Side-chain edits at the interface of a nanobody and an F5/8 type C domain protein

The target was an F5/8 type C domain-containing protein from Pseudomonadota, possibly represented here by a single domain. The binding site lay mainly on loops, with a few strand residues alongside.

Target sequence: MHEKLRKKIMPSATGTAMPVPANTIDIIQHAEVIATSESESRPLDNIVDGSTGPGSSQWVAGSTGPQSLIFKFDAPQNITGIIYEIEEQEIARTQEVCFEVSTDSGAHFREILRHEYNFSPNGSTFQREELKLDLPRITDLKMTIKPDKGNLDCVAKLNYIAFQM

Starting nanobody (VHH) sequence: QVQLVESGGGLVQAGGSLRLSCAASGSISSYYIMGWYRQAPGKQRELVATIFPSGSTLYADSVKGRFTISRDNAKNTVYLQMNSLKPEDTAVYYCRHQDVSRPGGEPYWGQGTQVTVSS

In silico complex, binder last:
Amino acid sequence: MHEKLRKKIMPSATGTAMPVPANTIDIIQHAEVIATSESESRPLDNIVDGSTGPGSSQWVAGSTGPQSLIFKFDAPQNITGIIYEIEEQEIARTQEVCFEVSTDSGAHFREILRHEYNFSPNGSTFQREELKLDLPRITDLKMTIKPDKGNLDCVAKLNYIAFQM
Amino acid sequence: QVQLVESGGGLVQAGGSLRLSCAASGSISSYYIMGWYRQAPGKQRELVATIFPSGSTLYADSVKGRFTISRDNAKNTVYLQMNSLKPEDTAVYYCRHQDVSRPGGEPYWGQGTQVTVSS
């Protein structure tokens, strides 16, 4: 049986892998992922293909500026951690990532985390975050990536994401 | 300091082609983005096409398949080949250069070149 990521692409407005720890949610089996865009050559599937670490496959946005990914779980999940990785090797930029969650099927979201990271070709080019959380009964998780706080016209990227239960 | 000079604009009938050039001079780093933006009367300036340090390109949806951005590194010049032009492409076209070796750099802009597409 070939398992494939259930995904939908929603255009945004003008606008607008290391080894996986045991007990992560199988996103392919248990969620639908809704994204604001994807590039033709580096689609959303690349965030769940099992590749991690520097040089791993990436989702790359199909348009510049902020992007959102919504993970809609088939059943409510208790999330105890988020792991994600982003690589940027060619430009300096100040990225902002925001996570929001819903317990009511996406009717209301609340922010749980906002994080900045500076990429530079001559410095830090690879980000891995391992976040410890206590989030019961989550129906939806939204990740918003602003690729540059200074509004450089560049694209969001994401190599890997996993949710621990 | 970077100076940018655009050329190649003009009047053309719908369905025609133009090629814009943007020559950069001054203190140019190894890590920069070059791009084309346009502004029609009464509208905000919008991204048309960008070329990244790797040579990767990005296009606005409204121009995909019709416009091609390219770069000649020996001349520090970026080109925009515009085919199958439509009246909606009428705008002042601006070249932008930005050093991306460090975060927070200010962009440099050219003076702009007028492109007018008659129906």
């Amino acid at each position: 049986m070939h398992e494939k990521l259930r995904k939908k692409i929603m255009p945004s407005a003008t606008g607008t892998a290391m080894p996986v720890p045991a007990n992560t949610i199988d996103i392919i089996q248990h969620a639908e992922v809704i994204a604001t865009s994807e590039s033709e050559s580096r689609p959303l599937d690349n965030i769940v293909d099992g590749s991690t670490g520097p040089g791993s496959s990436q989702w790359v946005a199909g348009s510049t500026g902020p992007q959102s990914l919504i993970f809609k779980f088939d059943a409510p999940q208790n999330i105890t951690g988020i792991i994600y990785e982003i690589e940027e090797q060619e430009i300096a930029r100040t990225q902002e990532v925001c996570f929001e969650v819903s317990t009511d099927s996406g009717a209301h979201f609340r922010e749980i985390l906002r994080h900045e990271y500076n990429f530079s070709p001559n410095g830090s080019t690879f980000q891995r975050e391992e976040l410890k959380l206590d989030l019961p009964r989550i129906t939806d998780l939204k990740m918003t990536i602003k690729p540059d706080k200074g509004n450089l016209d560049c694209v969001a990227k994401l190599n890997y994401i996993a949710f621990q239960m | 300091q970077v100076q940018l000079v655009e050329s190649g604009g003009g009047l053309v009938q719908a369905g025609g082609s133009l090629r814009l050039s943007c020559a950069a001079s001054g203190s140019i780093s190894s890590y920069y983005i070059m791009g084309w933006y346009r502004q029609a009367p009464g509208k905000q300036r919008e991204l048309v096409a960008t070329i990244f340090p790797s040579g990767s390109t990005l296009y606005a949806d409204s121009v995909k398949g019709r416009f091609t951005i390219s770069r000649d590194n020996a001349k520090n010049t970026v080109y925009l080949q515009m085919n199958s032009l439509k009246p909606e492409d009428t705008a002042v076209y601006y070249c932008r250069h930005q050093d991306v070796s460090r975060p927070g750099g200010e962009p440099y802009w050219g003076q702009g070149t007028q492109v007018t597409v008659s129906s």

All structures and all changes in binding came from computation, and none was measured. Residues were numbered sequentially along each chain, not by an antibody scheme. Each design was compared with the parent sequence, meaning the best one found up to that point.

In the starting model, the binder's CDR1 placed Tyr31 against target Pro121 and Ile33 against target Ile91 and Leu152. In CDR2, Phe52 met target Cys154, Pro53 lay on target Glu90 and Ile91, Ser54 hydrogen-bonded to Glu90, and Leu58 touched target Thr64 and Val155. Target Asp153 formed a hydrogen bond with framework Tyr37 and a salt bridge with CDR3 Arg96. Further along CDR3, Gln98 and Val100 contacted target Leu152, Val100 also met target Ile91 and shared a backbone hydrogen bond with Ala92, and binder Pro103 rested on that alanine.

The R102G edit in CDR3 sharply decreased predicted affinity. Binder Arg102 had only grazed target Ala92, yet the glycine design could not be placed reliably on the target. So slight a contact did not explain the loss, although glycine may have made the loop too flexible.

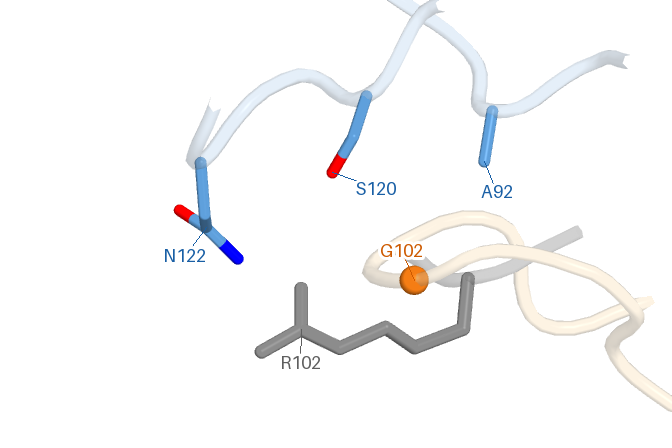
R102G overlaid on the parent pose, with the old side chain in gray, the new residue in orange and target Ala92, Ser120 and Asn122 in blue. Only one of the repeated predictions is pictured each time, with dashes for its possible hydrogen bonds; the text follows the consensus of the predictions, so the two can differ.

With S101L, the design ranked far worse than the parent sequence. Ser101 in CDR3 had lightly brushed target Ala92, Ser120 and Pro121, and leucine left the binding mode uncertain. A larger, nonpolar side chain may have fitted poorly beside the backbone hydrogen bond of binder Val100.

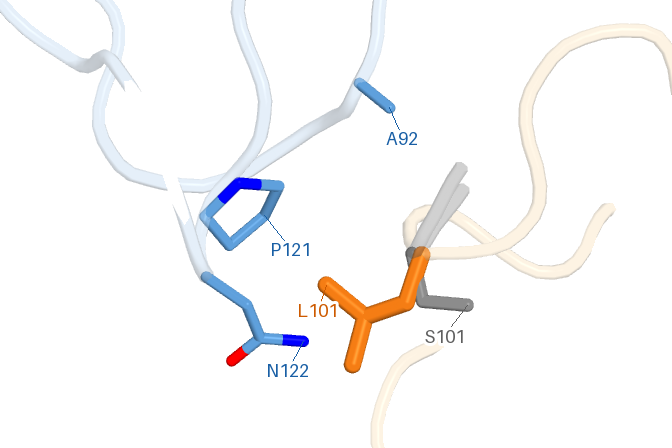
S101L overlaid on the parent pose, near target Ala92, Pro121 and Asn122.

P103K was predicted to impair binding severely. The CDR3 proline had rested on target Ala92, whereas lysine gave no dependable complex. Its positive charge may have been unwelcome near target Arg93.

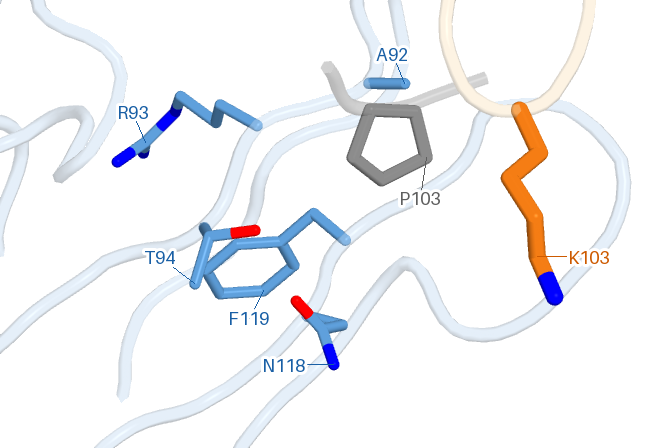
P103K overlaid on the parent pose, near target Ala92, Arg93 and Asn118.

The L58F design came out far behind in the prediction. Binder Leu58 had lain against target Thr64 and Val155, and no convincing arrangement emerged with phenylalanine. Both side chains are hydrophobic, so the size or shape of the rigid ring was the likelier problem.

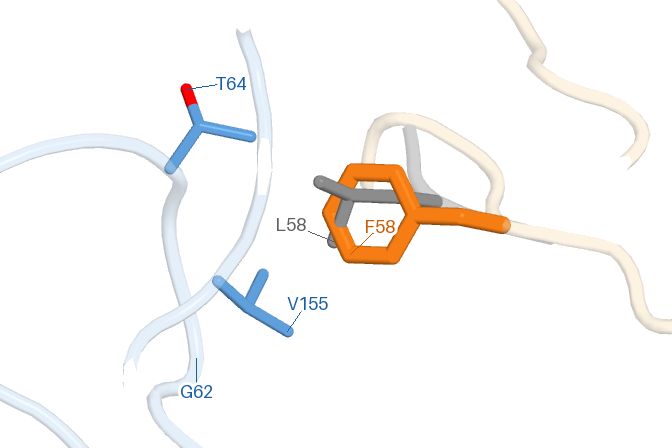
L58F with target Gly62, Thr64 and Val155.

I33L left predicted affinity about the same and was not carried forward. Ile33 in CDR1 had contacted target Ile91 and Leu152, while leucine kept only Leu152. This nonpolar patch apparently tolerated a change in side-chain branching.

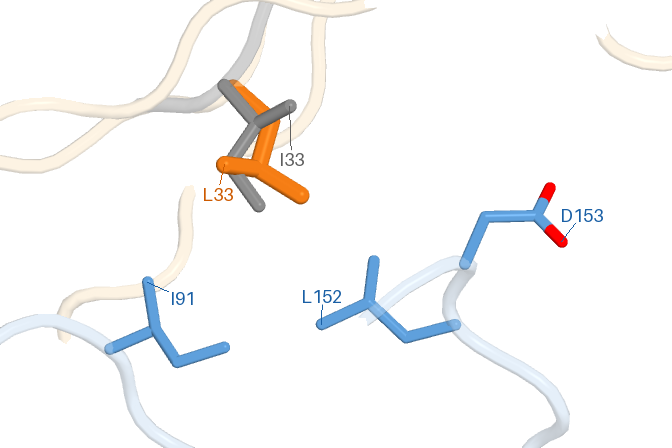
I33L with target Ile91, Leu152 and Asp153.

After S54V, predicted affinity decreased steeply. Ser54 in CDR2 had hydrogen-bonded to target Glu90 through both backbone and side chain, and the valine design had no trustworthy placement. Exchanging a hydroxyl for a branched hydrocarbon probably deprived the carboxylate of a polar partner.

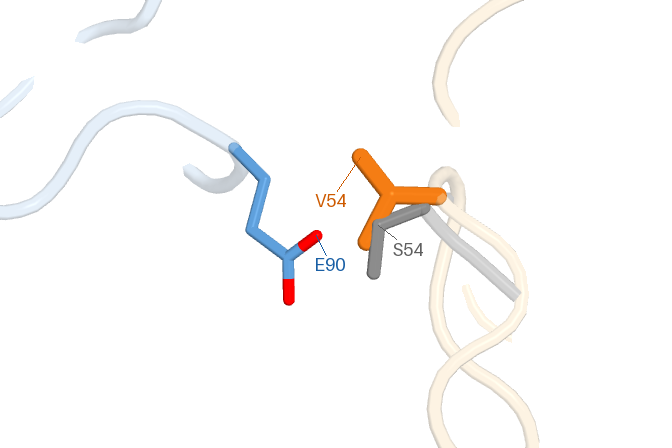
S54V overlaid on the parent pose, beside target Glu90.

The S101F design ranked far worse. The light contacts of binder Ser101 with target Ala92, Ser120 and Pro121 gave way to a poorly defined complex. As with leucine, a bulky hydrophobic group seemed ill suited to this part of CDR3.

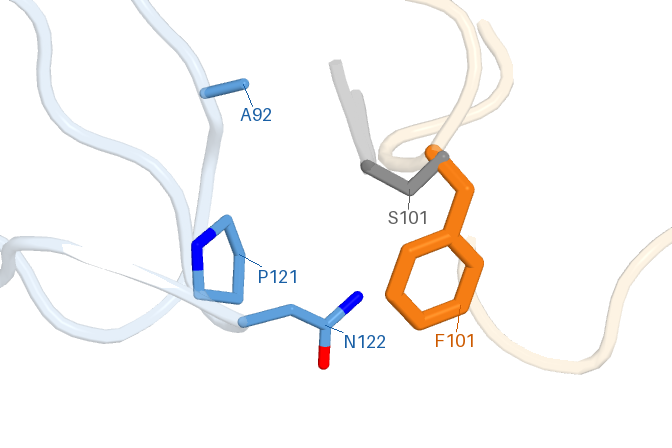
S101F overlaid on the parent pose, near target Ala92, Pro121 and Asn122.

Y31N/L58I/S101T came out behind in the prediction. The edits removed the binder's aromatic ring from target Pro121, changed the branching of the side chain on target Thr64 and Val155, and added a methyl group in CDR3. The resulting model was too uncertain to show new contacts, and the loss could not be assigned to any one edit.

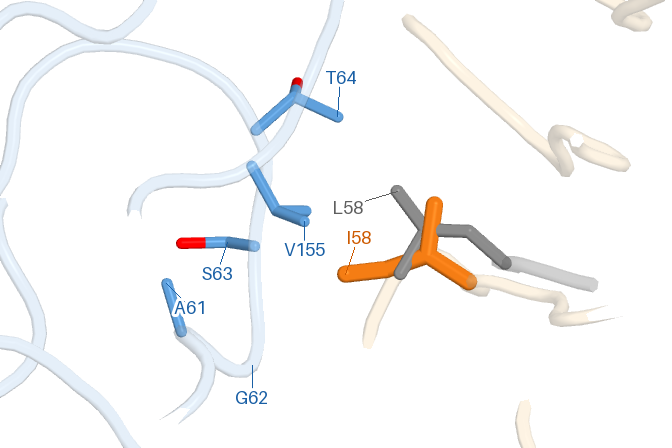
L58I with target Gly62, Thr64 and Val155.

The combination Y31D/F52L/R102L was predicted to impair binding greatly. Binder Tyr31 and Phe52 had set their rings against target Pro121 and Cys154, respectively, while binder Arg102 had scarcely reached target Ala92. No reliable complex remained. Loss of aromatic surface was a plausible cause, but the effects of the edits were not separated.

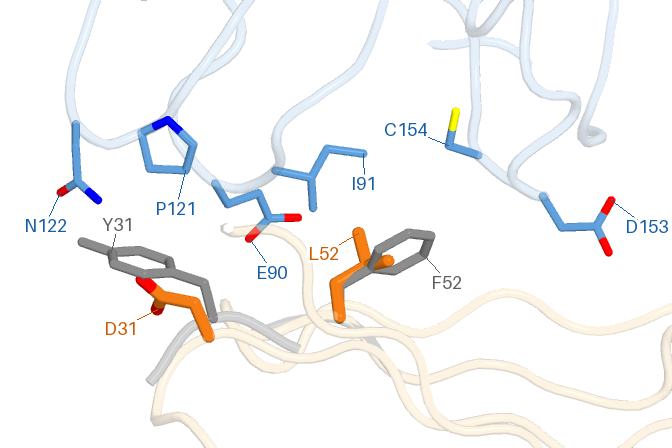
F52L and Y31D overlaid on the parent pose, near target Glu90, Ile91, Pro121 and Cys154.

With P103I, predicted affinity increased, and this design became the parent sequence. Where the binder's proline had contacted only target Ala92, isoleucine also reached Arg93 and Asn118. Its uncharged, branched side chain probably settled against the carbon portions of these polar residues. The contrast with lysine suggested that extra reach helped only with suitable chemistry.

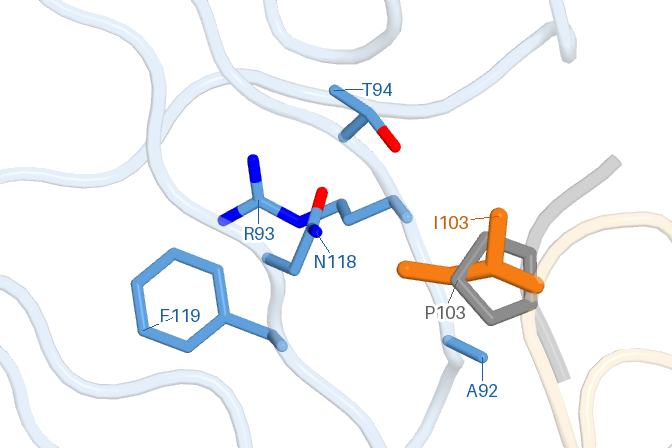
P103I with target Ala92, Arg93 and Asn118.

F52N/L58E/I103Y ranked far worse than the new parent sequence and yielded no credible binding mode. It put polar or charged groups where hydrophobic binder residues had met target Cys154, Thr64 and Val155, and a large ring where isoleucine had fitted target Ala92, Arg93 and Asn118. Either the cost of burying polar groups or crowding in CDR3 could have contributed.

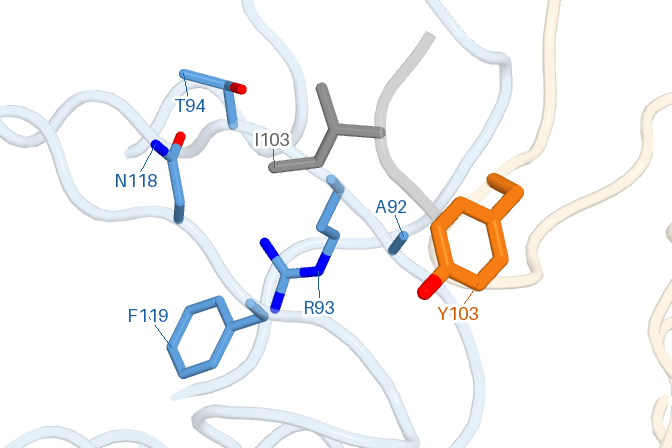
I103Y overlaid on the parent pose, near target Ala92, Arg93 and Asn118.

For S54G/L58I/I103P, predicted affinity decreased by a wide margin. Binder Gly54 kept the backbone hydrogen bond to target Glu90 but lacked the side-chain bond, and binder Ile58 still touched target Thr64 and Val155. Restoring binder Pro103 gave up target Arg93 and Asn118. This reversal of the earlier gain probably explained part of the loss, and the missing hydroxyl may have added to it.

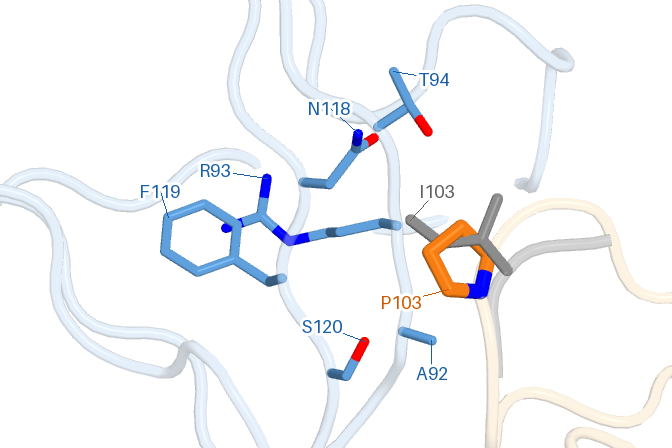
I103P with target Ala92, Arg93 and Asn118.

The CDR2 edits F52M/P53Q/S56W came out ahead in the prediction and joined P103I in the parent sequence. Binder Ser56 had made no lasting contact, whereas tryptophan reached target Ser39, Arg42 and Val60. Binder Met52 lay on target Glu90 and Ile91 instead of Cys154, taking over the partners of binder Pro53, whose glutamine replacement had no stable contact. Binder Ile33 also lost touch with target Leu152. A broad indole ring suits both valine and the flat face of arginine, making the new patch a plausible source of the gain, although S56W was never tested alone.

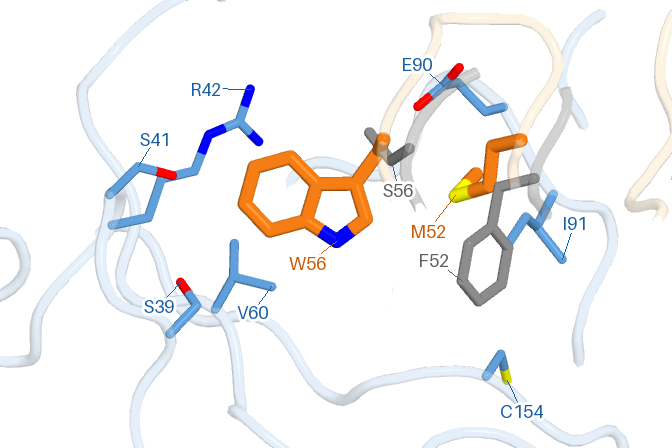
F52M and S56W with target Ser39, Arg42, Val60, Glu90, Ile91 and Cys154.

Y31F/W56Y/V100N was predicted to impair binding heavily, and the binder's position became uncertain. The edits removed a hydroxyl from the ring now touching target Glu90 and Pro121, and shrank the ring on target Ser39, Arg42 and Val60. They also put a polar amide where valine had met target Ile91 and Leu152. That last mismatch was chemically the most evident, but its share of the loss was unknown.

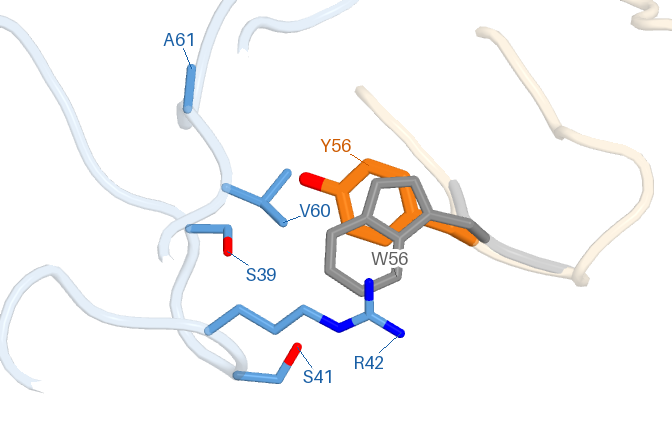
W56Y overlaid on the parent pose, near target Ser39, Arg42 and Val60.

The Y31G/Q53P/S54Y design fell far behind in the prediction. It stripped away the binder ring on target Glu90 and Pro121, returned proline to CDR2, and replaced the serine bonded to Glu90 with a much larger residue. No well-defined complex was obtained, and any of these edits might have contributed.

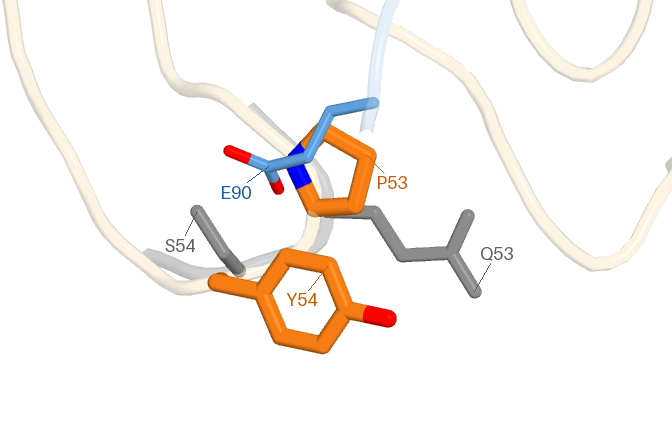
S54Y and Q53P overlaid on the parent pose, beside target Glu90.

Q53P alone ranked worse than the parent sequence. Binder Gln53 had no persistent target partner, and proline regained target Glu90 and Ile91, but binder Met52 lost its contact with Ile91. Glutamine may therefore have helped indirectly, by giving the loop enough freedom to seat the methionine.

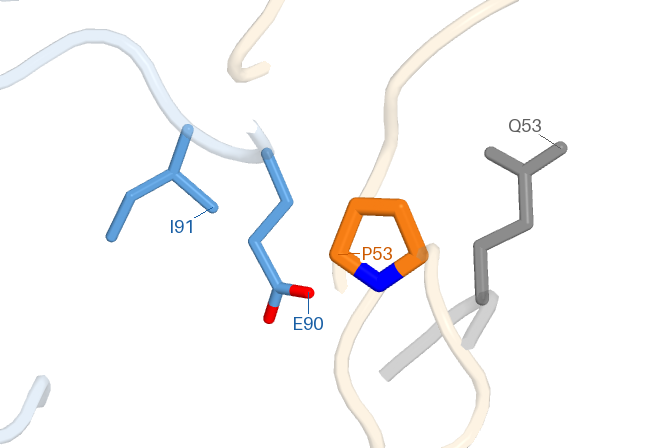
Q53P with target Glu90 and Ile91.

S54Y alone caused a large decrease in predicted affinity. Binder Ser54 had hydrogen-bonded to target Glu90, and the tyrosine design could not be positioned with confidence. Tyrosine also carries a hydroxyl, but its ring probably held that group too far out to substitute. Together with the valine and glycine designs, this pointed to a preference for a short hydrogen-bond donor.

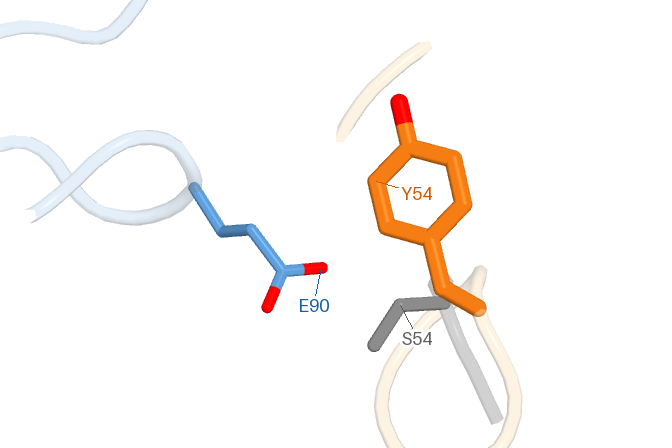
S54Y overlaid on the parent pose, beside target Glu90.

The best design overall carried F52M/P53Q/S56W/P103I. It ranked far better than the starting nanobody, and its interface was predicted with moderate confidence.

Final sequence: QVQLVESGGGLVQAGGSLRLSCAASGSISSYYIMGWYRQAPGKQRELVATIMQSGWTLYADSVKGRFTISRDNAKNTVYLQMNSLKPEDTAVYYCRHQDVSRIGGEPYWGQGTQVTVSS

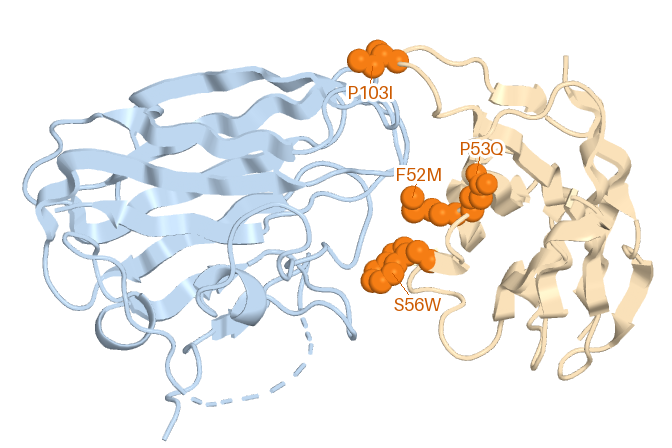
The final complex, with the target in pale blue, the binder in pale orange and the side chains that differ from the start as orange spheres.

Taken together, the predictions favored a binder that covered target Ile91 and Leu152 with mostly nonpolar side chains, supplied by Ile33, Met52 and Val100 alongside Gln98. Binder Tyr31 lay on target Glu90 and Pro121, although it was never edited alone. The target's acidic residues had hydrogen-bond partners: binder Ser54 for Glu90, and binder Tyr37 for Asp153, which also touched framework Leu47. The preferred design extended this interface with an aliphatic Ile103 against target Ala92, Arg93 and Asn118, and with a CDR2 combining Met52, Gln53 and a large aromatic Trp56 against target Ser39, Arg42 and Val60.

The predictions also favored keeping binder Leu58 on target Val155, a small Ser101, and Arg102. On the binder, they argued against valine or tyrosine at position 54, phenylalanine at 58, bulky hydrophobic residues at 101, glycine at 102, lysine at 103, and proline at 53 once Met52 and Trp56 were present.